User: What surface of the 5-oxoprolinase subunit PxpB does this 90-residue minibinder cover?
Target: MRVEIAGESALILYFGEQATPAVSARVQQVAQALRERLGETLVDLVPSYASLLVIYDPLKTDHFAVRAAIHGLPAAGETVASGEGRLVTLPVYYAEEAGPDLAALAQRAELSIDEVVRLHQQTEYRVYAIGFAPGFAYLGEVDPRIAAPRLATPRQRVPRGAVAIADRQTAVYPAVSPGGWNLIGLCPQRMFDPDAQPSMPVAVGDRVRFEAIDRERFLALGGELGEVV
Starting binder: MKVLSFEEFEKKYSKAIRKEFSKFSGGEEMFKKFMEAVKKAYERNKEFIEKKGGELSFPEFGYMIIEEMIRNGLDPMDGNLALTQVLLNQ

Folding the sequences together gives this model.
Amino acid sequence: MRVEIAGESALILYFGEQATPAVSARVQQVAQALRERLGETLVDLVPSYASLLVIYDPLKTDHFAVRAAIHGLPAAGETVASGEGRLVTLPVYYAEEAGPDLAALAQRAELSIDEVVRLHQQTEYRVYAIGFAPGFAYLGEVDPRIAAPRLATPRQRVPRGAVAIADRQTAVYPAVSPGGWNLIGLCPQRMFDPDAQPSMPVAVGDRVRFEAIDRERFLALGGELGEVV
Amino acid sequence: MKVLSFEEFEKKYSKAIRKEFSKFSGGEEMFKKFMEAVKKAYERNKEFIEKKGGELSFPEFGYMIIEEMIRNGLDPMDGNLALTQVLLNQ
């Protein structure tokens, strides 16, 4: 485990070059230990693939104290206990108004829309990476029958919460942005909320299932139907 | 972190970034567009980098690239995954 300064109020921990369940579990284990040790001096923990970004309050602590807390953590054994993350269920409104590529993906797969939705829900995904910026969680692998290549031309505006497929990967867009993945629905749960603890609903190594919800439930959970351009 | 020149960035990180994009169909095109966006980000942020003495935080460095990708209509989902390789290979 290597520790580097990542600005005035952050350190980054590197756990290795490969994303394995063991490395992911170790990232989560260290994150939990740091949350307990740093308490109110901790602003956020941003886990990713095989790294952990530790953001601390520079008015309450400094990188020397945070580094000392990291050094004082118990050494992990060669294998991490269990190696499995927790199960997280994400609600999804699967409909053409929420997923403009849903019908085209179903047609390409020679499946009904209902069968595409069933296959997407049926798989228990793993979070194999968190992207550089928070909220970007990469899940794999989708059932090969519903895999689809990225769009040739990305859309200019994909709504926050867009549930998407690219090749064998699935993800939820955490914010409005351009997007080239195939959009199949909307998740009303925020993938990143800077005011929440934890700030993301999923972490590397977690198991994820998607659960279909209807339009009424989607709106009740705070979902918004946005314009896709 | 010390901000490498674009040429040094390309030399140091291209292999890892290209490998990450190889997981997707059309990954070579994705790689080329990403590297073009990095080059443009360096050009746009030249004065900012100089004001910071050639050192940026990881968020500052990563976000200047992601913002440039968005300006050019590129998917930040792809960019964030690629930038993880930069983080892992520091």

Reply: It covers strands and loops bearing the target's aromatic F132, F136, Y138, Y173 and W181, with charged R150 and D167 alongside. The binder's fourth helix lies across them, flanked by its third helix and loops. All structures and outcomes here are computed, with no experimental check.

User: Would swapping in Y63V and D75G tighten or loosen the grip?

Reply: Loosen it greatly, the predictions say. The binder's Y63, in helix 3, rests against the target's A133, a contact valine loses. D75, in the loop before helix 4, hydrogen-bonds to the target's Y173 and G180 backbone, which glycine has no side chain to do. This mutant cannot separate the two losses.

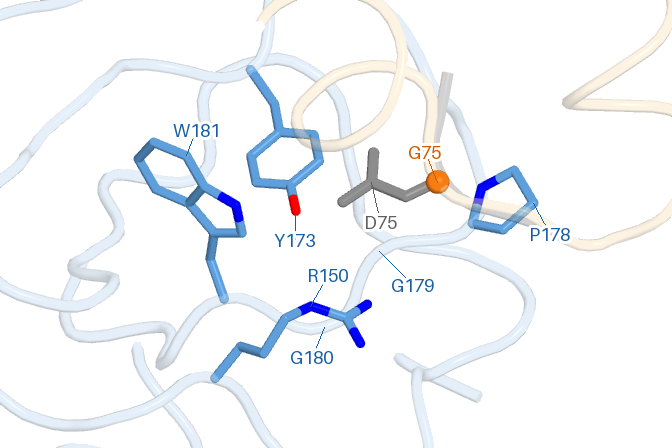
D75G near the target's Y173, G179 and G180, with the old side chain gray, the new orange and target residues blue. Only one of the repeated predictions is pictured each time, with dashes for its possible hydrogen bonds; the description keeps to bonds found in a majority of the models.

User: Would M30L, G62F and N80D strengthen the grip?

Reply: Yes, predicted binding strengthens, making this the incumbent, the best so far. In helix 2, L30 keeps methionine's contact with the target's R150. In helix 3, F62 lays a ring against the target's F132, which glycine only grazes. In helix 4, D80 hydrogen-bonds to the F132 and A133 backbone, much like asparagine. Covering F132 plausibly helps, but no swap is isolated.

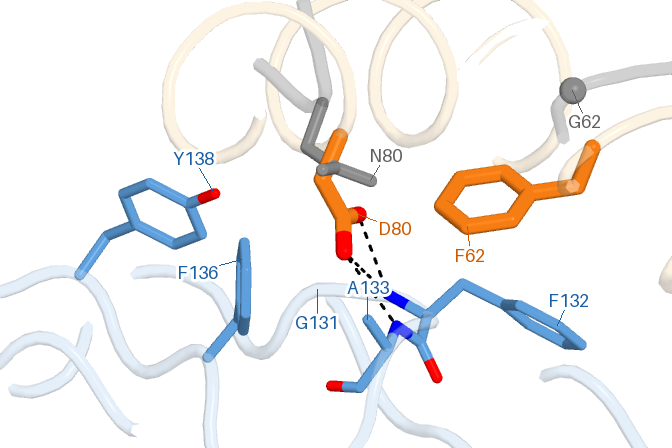
N80D and G62F beside the target's G131, F132, A133 and F136.

User: Following F24Y, L74H and D78A, how does the binder compare with the incumbent?

Reply: It is predicted to bind far worse, with no reliable placement on the target. The incumbent's loop residue F24 touches the target's R150, D167 and Q169, while L74 only brushes P178. D78, in helix 4, forms a salt bridge with R150 and a hydrogen bond to W181. Alanine can make neither, a plausible but unproven cause.

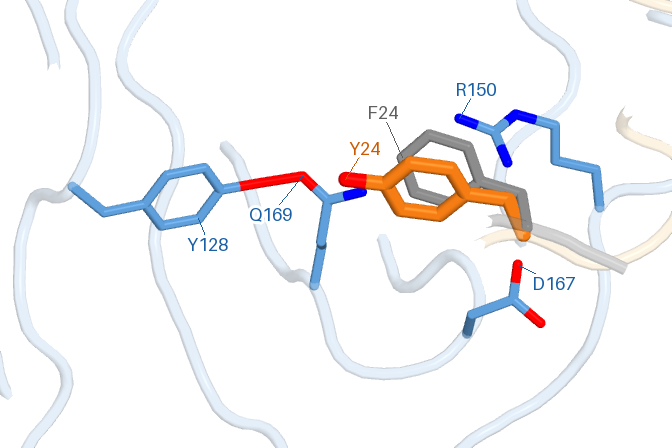
F24Y overlaid on the earlier pose, near the target's R150, D167 and Q169.

User: Would F58Y, D75S and N89D tighten or loosen the hold?

Reply: Loosen it sharply in the predictions, leaving no dependable pose. Tyrosine adds a hydroxyl where F58, in helix 3, meets the target's nonpolar F132. Serine shortens the side chain that bonds to Y173. N89, in helix 4, hydrogen-bonds to the target's S48 and S51, and aspartate gives up its donor group. Any could contribute.

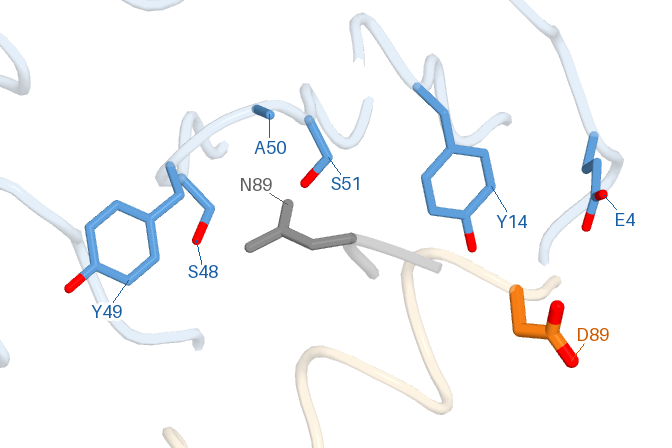
N89D overlaid on the earlier pose, near the target's S48 and S51.

User: Would F24M strengthen the grip?

Reply: Yes, modelled binding improves, and this becomes the incumbent. Methionine keeps the contact with the target's R150 but leaves D167 and Q169. The binder's L30 lets go of R150, while its S25 gains contact with P149 and a hydrogen bond to R150's backbone. A flexible side chain may let this loop settle better.

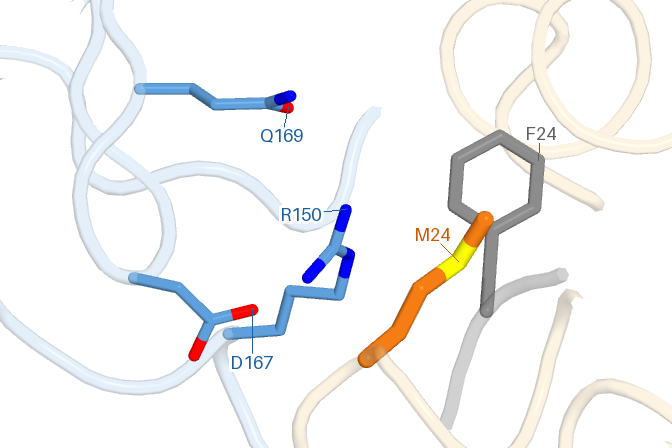
F24M near the target's R150, D167 and Q169.

User: How does a mutant with L74G, D75N and D80A compare?

Reply: Its predicted binding is far worse, and its placement uncertain. Glycine removes a side chain that hardly meets the target. Asparagine removes the charge beside the target's Y173 and G180, and alanine cannot make D80's bonds to the F132 and A133 backbone. The blame cannot be divided.

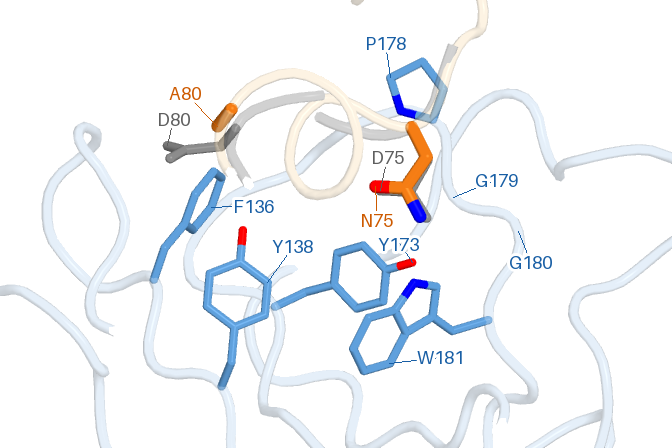
D75N and D80A overlaid on the earlier pose, near the target's F136, Y173 and G180.

User: Would K23L tighten or loosen the grip?

Reply: Neither, the predictions suggest, so K23 stays. This helix 1 position only skims the target's D167 with either side chain, so the charge probably contributes little. The binder's T84 gains a hydrogen bond to the target's F132 backbone, without evident benefit.

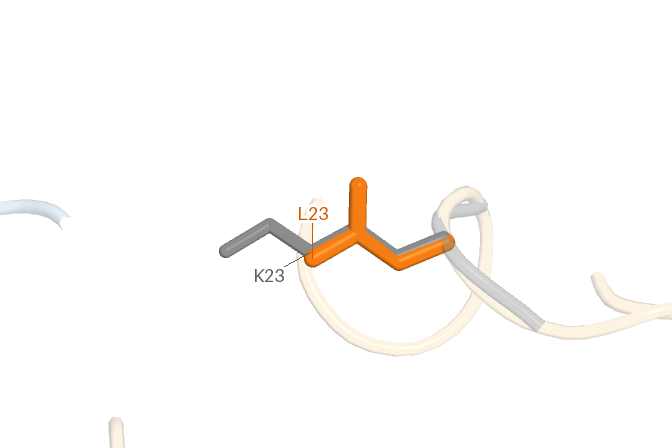
K23L with the old binder overlaid on the new pose, and no target residue near enough to draw.

User: Would M24R and L88F strengthen the hold?

Reply: No, the predicted grip is much weaker. Arginine loses M24's contact with the target's R150, perhaps through charge repulsion, and scarcely reaches D167. In helix 4, F88 meets the target's F132 more fully than leucine does, yet the pair still fares badly.

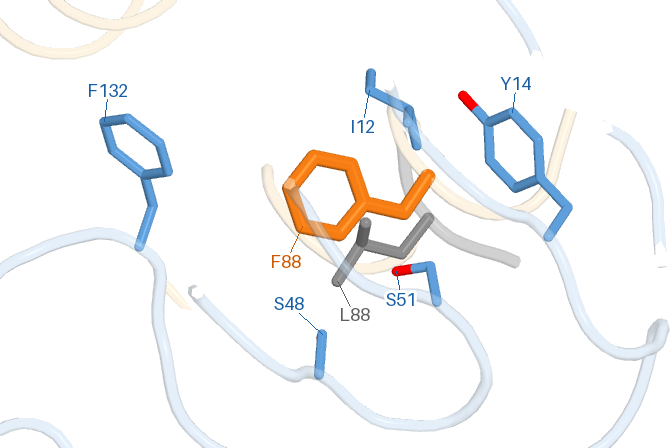
L88F near the target's Y14 and F132, with the old binder overlaid on the new pose.

User: Following D75S alone, how does the binder compare?

Reply: It is expected to bind far worse, with no trustworthy pose. Serine is neutral and probably too short to reproduce aspartate's bonds to the target's Y173 and G180. This swap could by itself account for the earlier mutant that contains it.

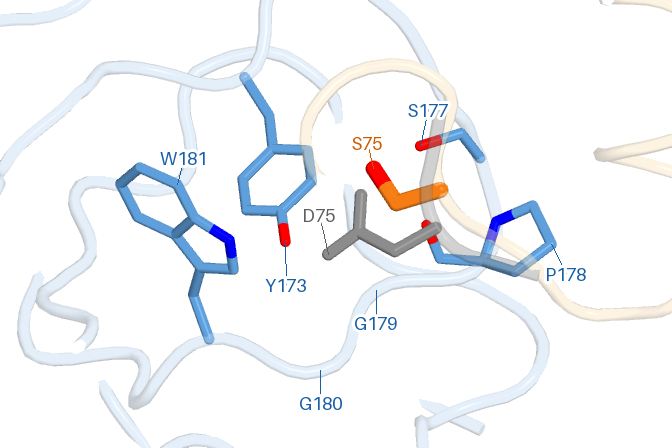
D75S overlaid on the earlier pose, near the target's Y173, G179 and G180.

User: Would M24Y tighten or loosen the grip?

Reply: Loosen it, as modelled. Tyrosine still lies against the target's R150, but the binder's S25 loses its bond to that residue's backbone. The bond is also absent with phenylalanine here, suggesting that a rigid ring hinders the loop's fit.

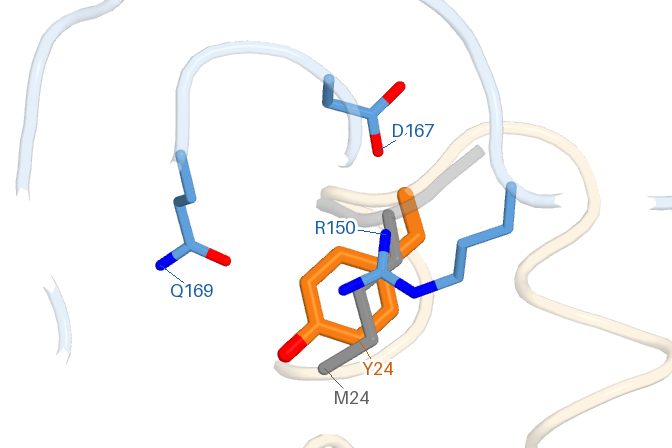
M24Y near the target's R150, D167 and Q169, with the old binder overlaid on the new pose.

User: Would D75E strengthen the grip?

Reply: No, predicted binding weakens greatly. Glutamate keeps the charge and the hydrogen bonds to the target's Y173 and G180, and even touches W181. The contacts do not explain the drop, though the extra length may strain the fit.

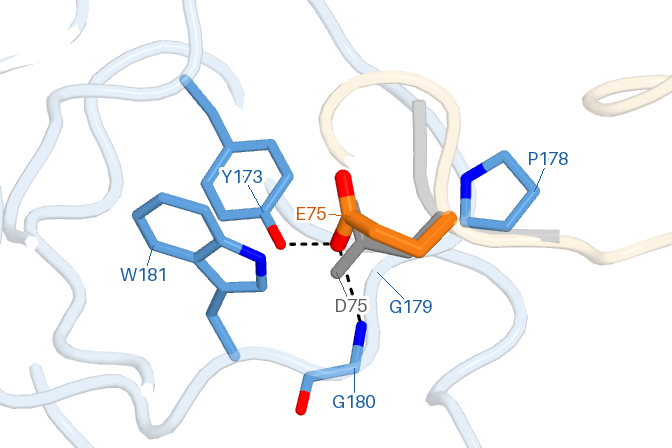
D75E among the target's Y173, G180 and W181, with the old binder overlaid on the new pose.

User: With F58M, D75P and L88G, how does it compare with the incumbent?

Reply: It binds far worse in the predictions, and its pose shifts. M58 still meets the target's F132, and G88, like leucine, only grazes it. Proline touches the target's P154 and G179 but loses the bonds to Y173 and G180. Given the other results at 75, it is the likeliest cause.

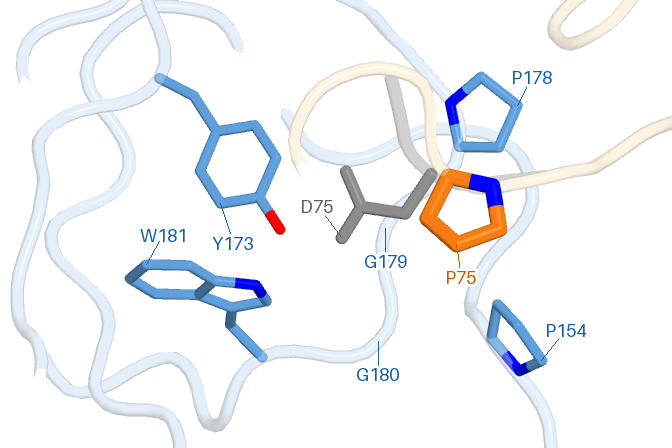
D75P near the target's P154, Y173, G179 and G180.

User: Would P59F, D78M and L83F tighten or loosen the hold?

Reply: Loosen it greatly, as computed, with no convincing pose. Neither P59 in helix 3 nor L83 in helix 4 steadily touches the target in the incumbent. Methionine lacks the carboxylate that links D78 to the target's R150 and W181. That loss is again suspect, although the new rings could also disturb the binder's packing.

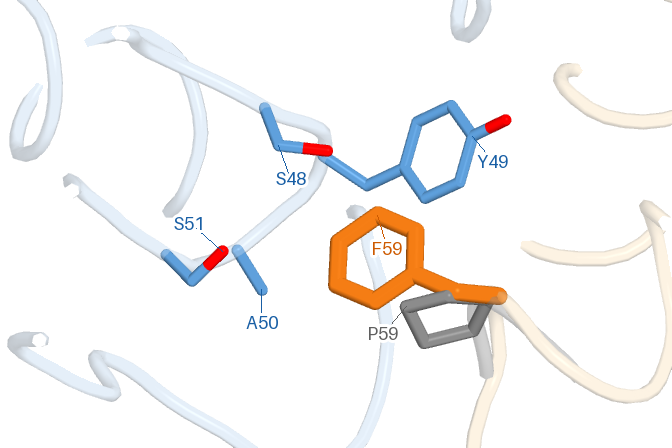
P59F overlaid on the earlier pose, near the target's S48, Y49 and S51.

User: Would D80L strengthen the grip?

Reply: No, the predicted grip weakens. Leucine keeps contact with the target's F136 but loses G131, F132 and the hydrogen bonds to that loop's backbone. It may be too bulky to nestle against the loop.

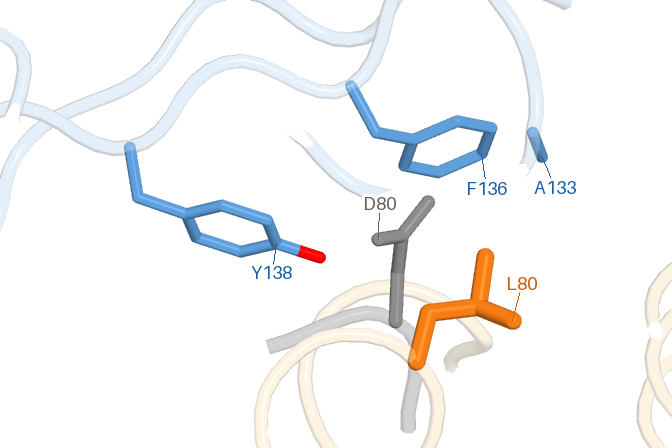
D80L near the target's A133, F136 and Y138, with the old binder overlaid on the new pose.

User: Following Y63Q, how does the binder compare?

Reply: It is predicted to bind comparably, and Y63 stays. Glutamine gives up the contact with the target's A133, which the binder's D80 picks up. The ring seems dispensable, pointing to D75G as the likelier problem in the first mutant.

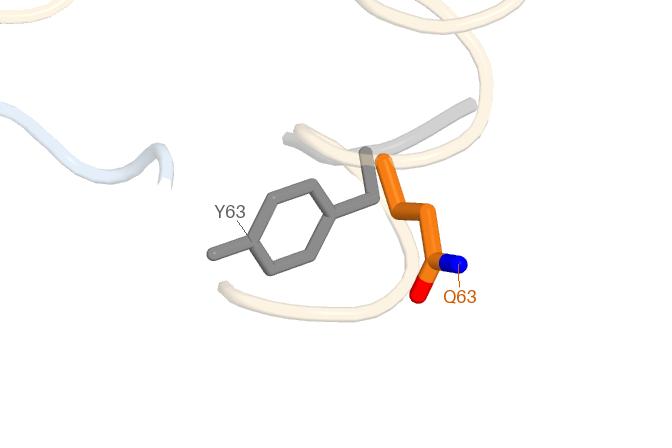
Y63Q with the old binder overlaid on the new pose, and no target residue near enough to draw.

User: Would F62I and D80V tighten or loosen the grip?

Reply: Tighten it, by prediction, giving a new incumbent. I62 keeps the contact with the target's F132. Valine gives up aspartate's hydrogen bonds but, unlike leucine, touches G131 as well as F136. The binder's L81 backbone now bonds to the target's Y138, and T84 meets G131 and bonds to F132's backbone. Compact side chains may seat helix 4 better, though neither swap is tested alone.

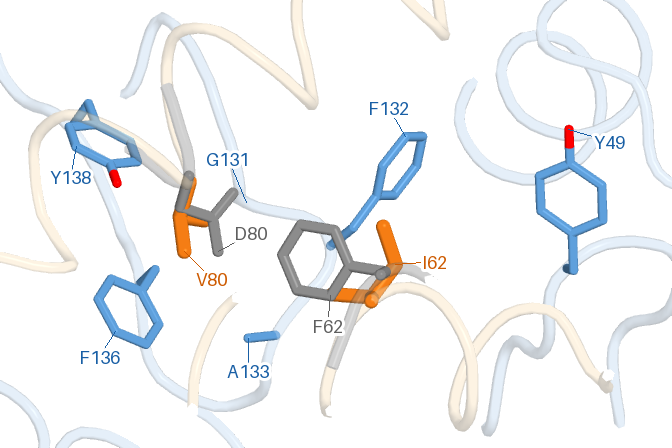
D80V and F62I near the target's G131, F132, F136 and Y138.

User: Which design is best overall?

Reply: That last mutant, which carries F24M, M30L, G62I and N80V relative to the start. It is predicted to bind far better than the starting binder, with a confidently modelled interface.
Final binder: MKVLSFEEFEKKYSKAIRKEFSKMSGGEELFKKFMEAVKKAYERNKEFIEKKGGELSFPEFIYMIIEEMIRNGLDPMDGVLALTQVLLNQ

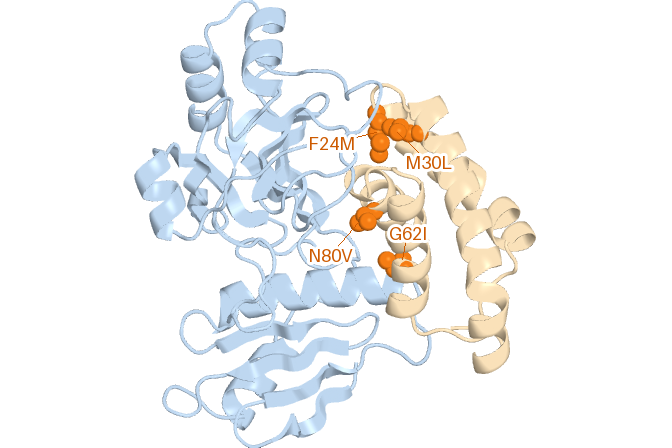
The whole final complex, with the target pale blue, the binder pale orange and side chains that differ from the start as orange spheres.

User: What does this target want from a binder?

Reply: The predictions favor aspartate at binder position 75, bonding to the target's Y173 and G180. Even glutamate fares badly. They also favor keeping D78 against R150 and W181, though it is only replaced alongside other swaps. Between them, the binder's P76 and M77, never varied, cover F136 and nearby residues.

The target's F132 is best served in these models by nonpolar neighbors: the binder's F58, I62, L87 and L88. Position 80 suits a compact residue that reaches G131 and F136, with valine favored alongside I62, while T84 and the L81 backbone supply hydrogen bonds. Position 24 favors flexible methionine against R150, with S25 bonding nearby. Positions 23 and 63 appear tolerant.

The predictions argue against replacing D75, removing the charge at 78, putting leucine at 80, or placing an aromatic ring or, less certainly, arginine at 24.